The target is a phage tail assembly protein from Burkholderiaceae, or possibly one domain of it.

Target sequence: MTHSNPDTTPSTDPTATNRQADPFQPFCTLELCLPIEVNGEPVQSLTVRRPTVRDNILAVKAGKAQNMVPAEEDLQLFAGLTGLTPPQLMQLDMADFLALQEIYANFLKRPPKS

Starting nanobody binder, numbered sequentially along the chain: QVQLVESGGGLVQAGGSLRLSCAASGFTLSNSITHWYRQAPGKEREWVAAIDTARGSTHYADSVKGRFTISRDNAKNTVYLQMNSLKPEDTAVYYCNVQLMSSDEPGGIYWGQGTQVTVSA

Backbone model:
Amino acid sequence: MTHSNPDTTPSTDPTATNRQADPFQPFCTLELCLPIEVNGEPVQSLTVRRPTVRDNILAVKAGKAQNMVPAEEDLQLFAGLTGLTPPQLMQLDMADFLALQEIYANFLKRPPKS
Amino acid sequence: QVQLVESGGGLVQAGGSLRLSCAASGFTLSNSITHWYRQAPGKEREWVAAIDTARGSTHYADSVKGRFTISRDNAKNTVYLQMNSLKPEDTAVYYCNVQLMSSDEPGGIYWGQGTQVTVSA
């Protein structure tokens, strides 16, 4: 599949997992570029639960009730998907925050049929 | 007085089986994402398997699919890892990690201290 660019290599060996971010998964783990502190301990990875309609509605309602900007509304959503609090998530490096947004977007893709 | 305690590790011959337990006290595992990780000496920590204890859904690393099974017993506040067809490359310290999804204890991420699994050739 990767034949139009000679620098693109299927560099994973047969013993390594190369598709941890399968779009149809019940959850996905993000390895953080920079750790955050949760209850006084450094955390290097976060698991993100596959979102439901309820998760989205709760985040939108919180945003409307408190006149949140879009980034704050995203924090409410990700708090529901990770079990963390918005202040804990505010510690994230922006690259990790964007990675969370990408994970969320990937969950919204319908899995390919058979 | 929050604790995660792994148990069930030990020495086993290749082809053998072990069942690891991850038992929680001071909090409830029934609404969490609970993981097993492992780390061999001189290697980076490797994710092994995970379960959403509320929804029952599971996911496995390719290296253990078909050999390992993660399960939960919410009444006993415990998650298990059944390891079959063990290989020497499965030798590692196995760690339980819990990410709570409960509103009662928001922001809970906990690690156990690990249990040694050694698989002899």

All structures and outcomes below are computed, and none is measured.

## Trial 1: positions 32 and 33

With binder serine 32 to asparagine and isoleucine 33 to serine, predicted affinity falls sharply. In the parent sequence, these CDR1 residues differ in role: Ser32 only grazes target Arg49, while Ile33 lies against target Phe27 and Thr47. The variant has no reliable pose, but a small polar serine plausibly leaves that patch uncovered.

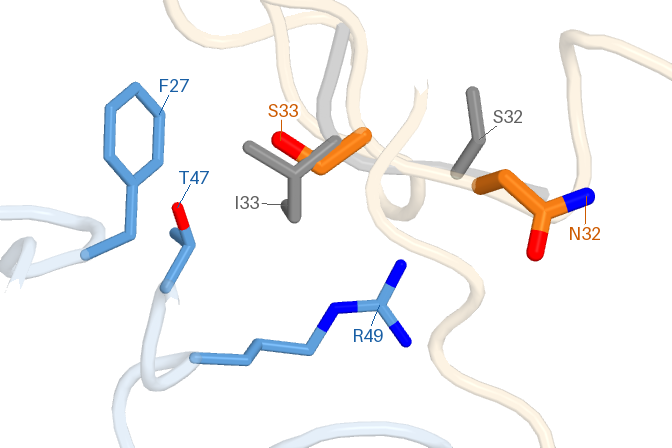
Serine 32 to asparagine and isoleucine 33 to serine, overlaid on the parent pose near Phe27, Thr47 and Arg49, with old side chains gray, new ones orange and target residues blue. Here and below, any dashes link polar atoms that lie close in one sampled model; only those that persist from model to model count as bonds in the text.

## Trial 2: positions 100 and 110

Leucine 100 to tyrosine and tyrosine 110 to proline in CDR3 greatly weaken predicted binding. Binder Leu100 only brushes target Thr82 and Gly83, and Tyr110 brushes target Asn39, so contacts explain little. No dependable pose emerges; proline may distort the loop.

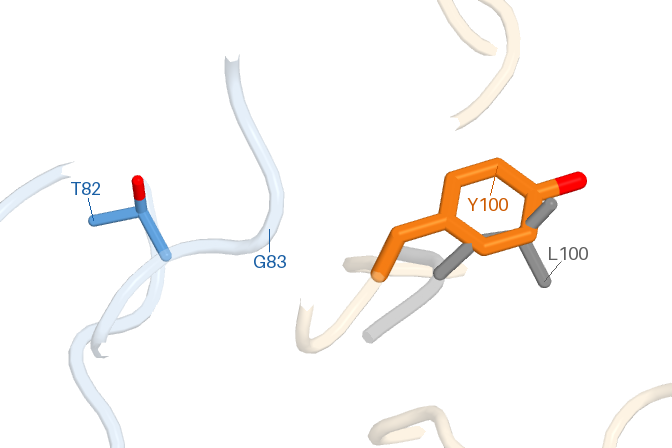
Leucine 100 to tyrosine, overlaid on the parent pose near target Thr82 and Gly83.

## Trial 3: positions 33 and 107

For isoleucine 33 to leucine with glycine 107 to asparagine, computed binding strength shrinks markedly. The backbone of binder Gly107, in CDR3, hydrogen-bonds to target Asn39 and the Gly83 backbone. A side chain may crowd this close approach, and leucine may fit target Phe27 differently, but the new pose is uncertain.

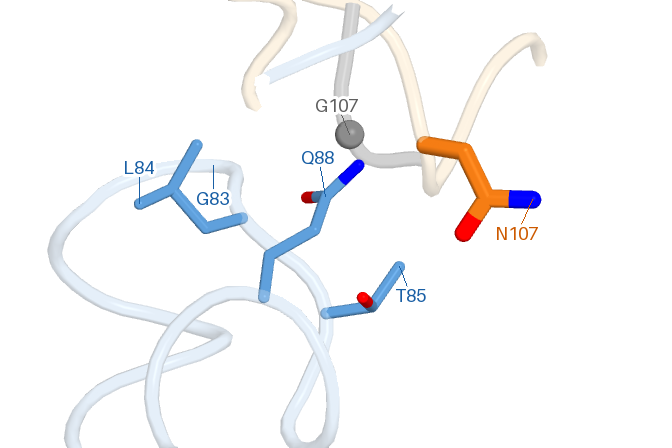
Glycine 107 to asparagine near target Gly83, Leu84, Thr85 and Gln88.

## Trial 4: positions 33 and 106

In silico, isoleucine 33 to tyrosine with proline 106 to aspartate lowers affinity relative to the parent sequence. The new contacts cannot be placed reliably. Tyrosine may be too bulky beside target Phe27 and Thr47, while aspartate removes the CDR3 proline ring that rests on target Thr85.

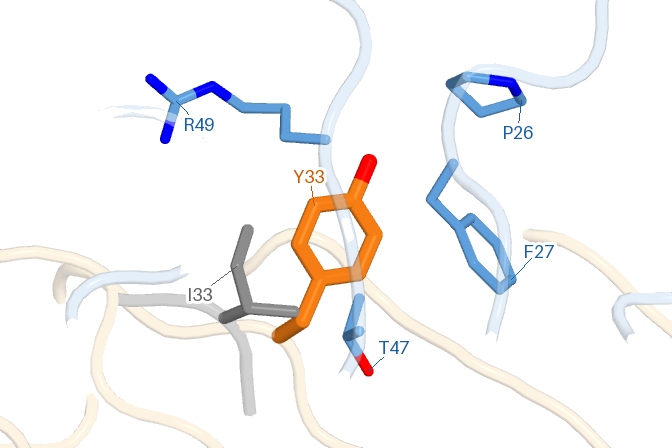
Isoleucine 33 to tyrosine near target Pro26, Phe27, Thr47 and Arg49.

## Trial 5: positions 52 and 99

The predicted affinity conferred by aspartate 52 to serine and glutamine 99 to tyrosine trails far behind the parent's. Binder Asp52, in CDR2, touches target Phe27 and forms a salt bridge with Arg49. Binder Gln99, in CDR3, hydrogen-bonds to the backbone of target Thr47 and Thr82. The pose is unresolved, and losing either the charge or the amide could be responsible.

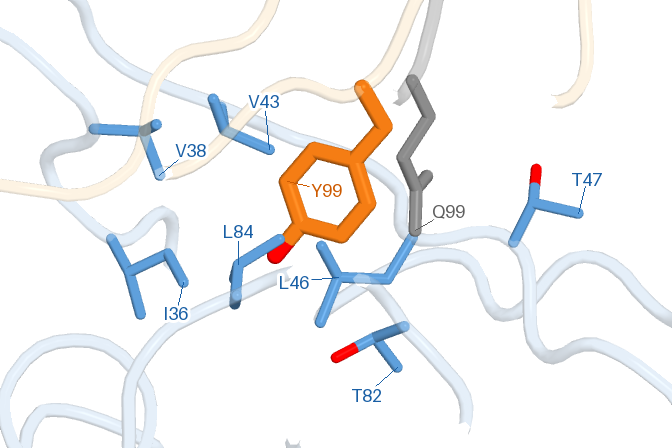
Glutamine 99 to tyrosine, overlaid on the parent pose near target Leu46, Thr47, Thr82 and Leu84.

## Trial 6: positions 57 and 107

Serine 57 to valine and glycine 107 to aspartate make the nanobody bind much worse in the model. Binder Ser57, in CDR2, originally meets target Pro26. The variant finds no clear pose, echoing trial 3 and suggesting that binder position 107 needs glycine's small size or flexibility.

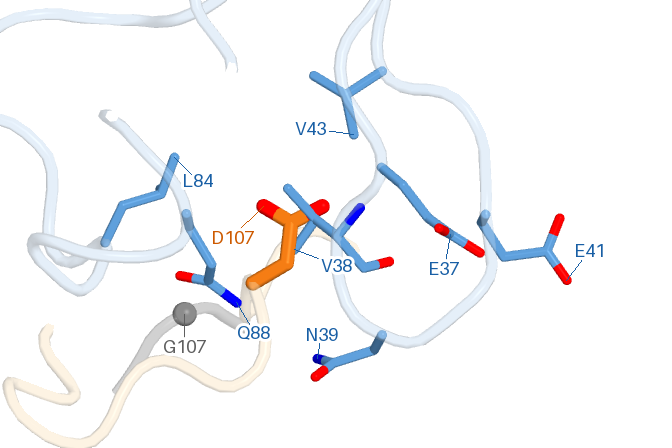
Glycine 107 to aspartate, overlaid on the parent pose near target Val38, Asn39, Glu41 and Leu84.

## Trial 7: positions 99 and 109

Predicted affinity for glutamine 99 to valine with isoleucine 109 to leucine goes down steeply. Valine cannot reproduce the side-chain hydrogen bonds of binder Gln99. Leucine reshapes the CDR3 side chain that nestles against hydrophobic target Val38, Val43 and Leu84. Either may matter, and the pose is too uncertain to say more.

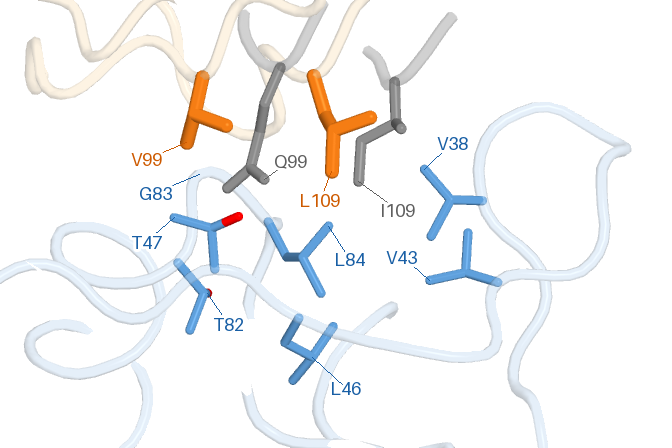
Glutamine 99 to valine and isoleucine 109 to leucine near target Val38, Val43, Thr47, Thr82 and Leu84.

## Trial 8: positions 35 and 50

Histidine 35 to threonine and alanine 50 to tryptophan severely weaken modelled binding. Binder His35, in CDR1, hydrogen-bonds to target Thr47, and Ala50, in CDR2, sits against target Phe27. No trustworthy pose results, but threonine may be too short and tryptophan too large.

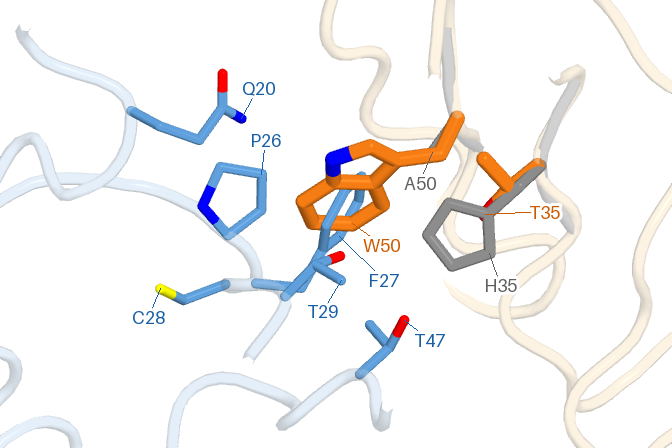
Histidine 35 to threonine and alanine 50 to tryptophan, overlaid on the parent pose near target Phe27, Thr29 and Thr47.

## Trial 9: positions 102 and 105

For serine 102 to aspartate with glutamate 105 to arginine, predicted binding strength grows. Neither CDR3 position previously makes steady target contact, and now only Asp102 grazes target Gly83. Binder His59 even loses target Gln25, and Met101 loses Gly83, so the contacts do not explain the gain. Both mutations enter the parent sequence.

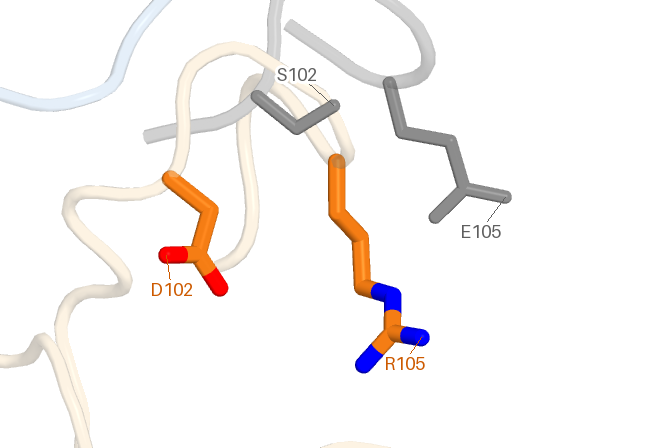
Serine 102 to aspartate and glutamate 105 to arginine, with no target residue near enough to draw.

## Trial 10: positions 59 and 103

In silico, histidine 59 to asparagine with serine 103 to lysine improves affinity over the parent sequence. In CDR2, Asn59 keeps histidine's contact with target Phe27 and restores a hydrogen bond to target Gln25. Binder position 103 has no steady contact before or after. The amide is a plausible contributor, though untested alone, and both mutations carry forward.

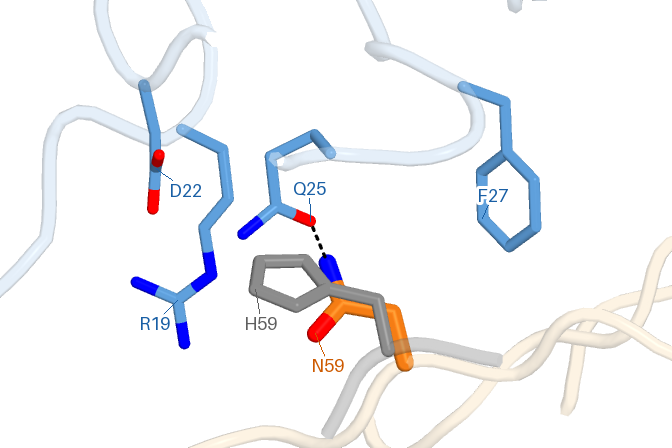
Histidine 59 to asparagine near target Arg19, Asp22, Gln25 and Phe27.

## Trial 11: positions 99 and 101

The computed affinity conferred by glutamine 99 to threonine and methionine 101 to leucine falls well short of the parent's. Binder Thr99 hydrogen-bonds to target Thr47 but no longer bridges the Thr47 and Thr82 backbones. Binder Leu101 keeps target Arg49 and Thr82 but misses Leu81. Binder Asn31 also loses its hydrogen bond to Arg49, and His35 and Asp52 lose packing. Both replacements may simply lack reach.

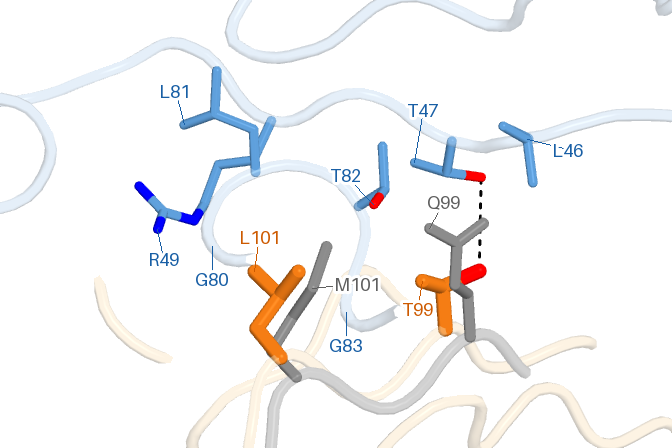
Glutamine 99 to threonine and methionine 101 to leucine near target Thr47, Arg49, Leu81 and Thr82.

## Trial 12: positions 33 and 51

Isoleucine 33 to proline and isoleucine 51 to leucine make predicted binding far worse. Binder Pro33 still meets target Phe27 and Thr47, while Leu51, in CDR2, loses a marginal Phe27 contact. The pose shifts: binder Tyr37 reaches target Gln44, but Asn31 releases Arg49 and Ala50 leaves Phe27. Proline's backbone constraint may contribute.

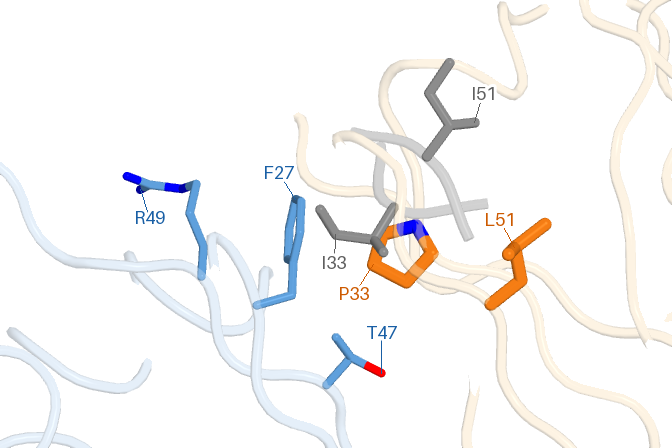
Isoleucine 33 to proline and isoleucine 51 to leucine near target Phe27, Thr47 and Arg49.

## Trial 13: positions 51 and 59

Predicted affinity for isoleucine 51 to valine with asparagine 59 to threonine goes down. Binder Val51 skims target Phe27 as isoleucine does. Binder Thr59 keeps Phe27 and adds target Pro26 but gives up the hydrogen bond to Gln25, which may be worth more than the added packing.

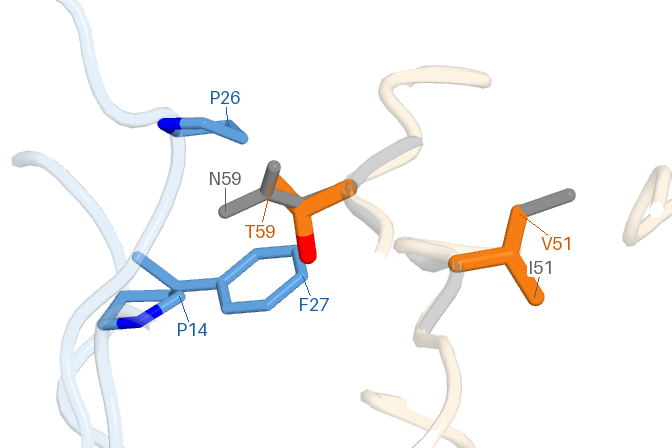
Isoleucine 51 to valine and asparagine 59 to threonine near target Pro14, Pro26 and Phe27, with the parent overlaid on the new pose.

## Trial 14: positions 50 and 57

Alanine 50 to lysine and serine 57 to histidine strongly weaken computed binding. Binder Lys50 adds a hydrogen bond to target Thr29, and His57 touches target Phe27 as well as Pro26. However, binder His35 loses its packing against Thr47, and Asn59 its bond to Gln25. As with tryptophan, a large residue at position 50 may crowd the site.

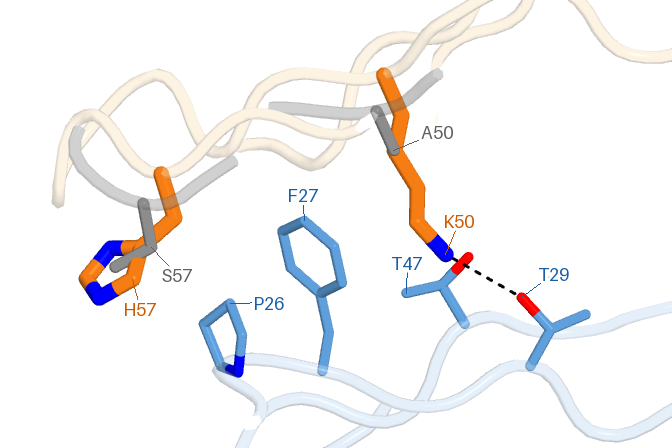
Alanine 50 to lysine and serine 57 to histidine near target Pro26, Phe27, Thr29 and Thr47.

## Trial 15: positions 33 and 51

For isoleucine 33 to valine with isoleucine 51 to tryptophan, modelled binding strength shrinks substantially. The shorter binder Val33 keeps target Thr47 but loses Phe27, and Trp51 makes no steady contact, perhaps disturbing CDR2 instead. Binder Met101 trades target Leu81 for Thr47. A new salt bridge from binder Arg55 to target Asp55 evidently does not compensate.

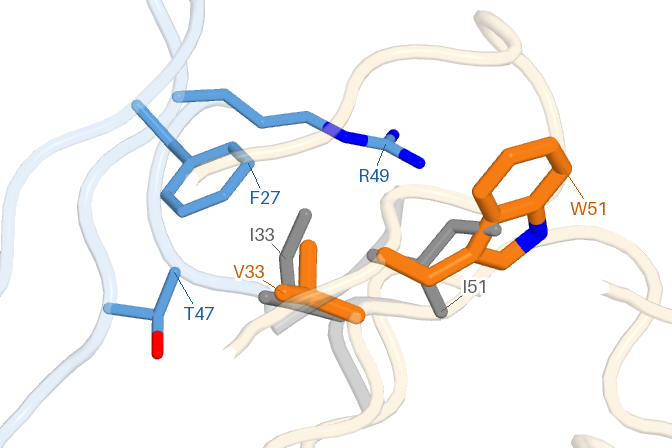
Isoleucine 33 to valine and isoleucine 51 to tryptophan near target Phe27, Thr47 and Arg49.

## Trial 16: positions 51 and 57

In silico, isoleucine 51 to valine with serine 57 to leucine improves affinity over the parent sequence. Binder Val51 again only skims target Phe27, while Leu57 keeps target Pro26 and extends to Phe24, a nonpolar surface suited to leucine. Because Val51 also appears in the weaker variant of trial 13, leucine is the likelier source of the gain. Both mutations are retained.

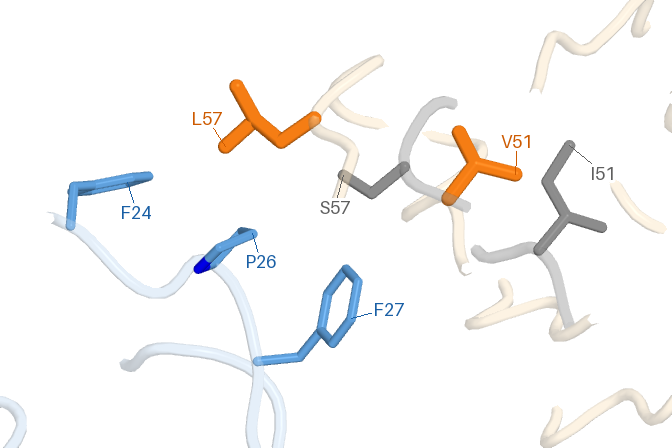
Isoleucine 51 to valine and serine 57 to leucine near target Phe24, Pro26 and Phe27.

## What the predictions favor

The best design combines the mutations of trials 9, 10 and 16. It has a confidently modelled interface and is predicted to bind far better than the starting design.

Final sequence: QVQLVESGGGLVQAGGSLRLSCAASGFTLSNSITHWYRQAPGKEREWVAAVDTARGLTNYADSVKGRFTISRDNAKNTVYLQMNSLKPEDTAVYYCNVQLMDKDRPGGIYWGQGTQVTVSA

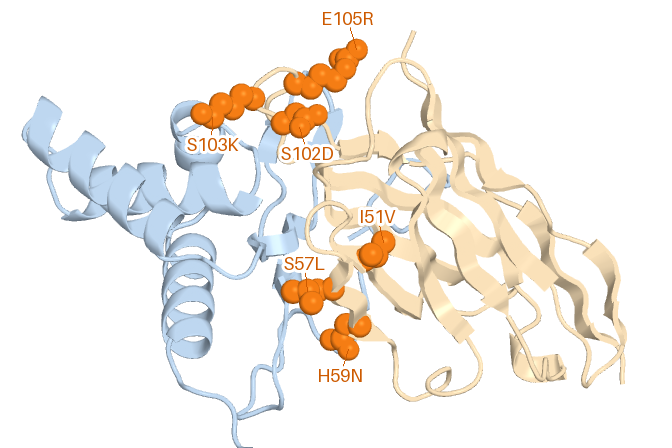
The final complex, with the target pale blue, the binder pale orange and side chains that differ from the start as orange spheres.

Because mutations come in pairs, individual preferences are inferences. Around target Phe27, the predictions favor isoleucine at binder position 33 and a small alanine at 50. Beside them, leucine at 57 covers target Phe24 and Pro26, and asparagine at 59 hydrogen-bonds to Gln25.

Target Arg49 pairs with an acidic binder Asp52 and a polar Asn31. Target Thr47 and Thr82 favor hydrogen-bonding partners with enough reach: binder His35 for Thr47, and Gln99 for both backbones. In CDR3, the predictions favor long, flexible Met101 against target Leu81, Pro106 against Thr85, Gly107 beside Asn39 and Gly83, and hydrophobic Ile109 against Val43.

The changes to avoid are replacing binder Ile33, Gln99 or Gly107, adding bulk at 50 or 51, and introducing proline at 33 or 110. The predictions instead favor preserving this core and varying its edges.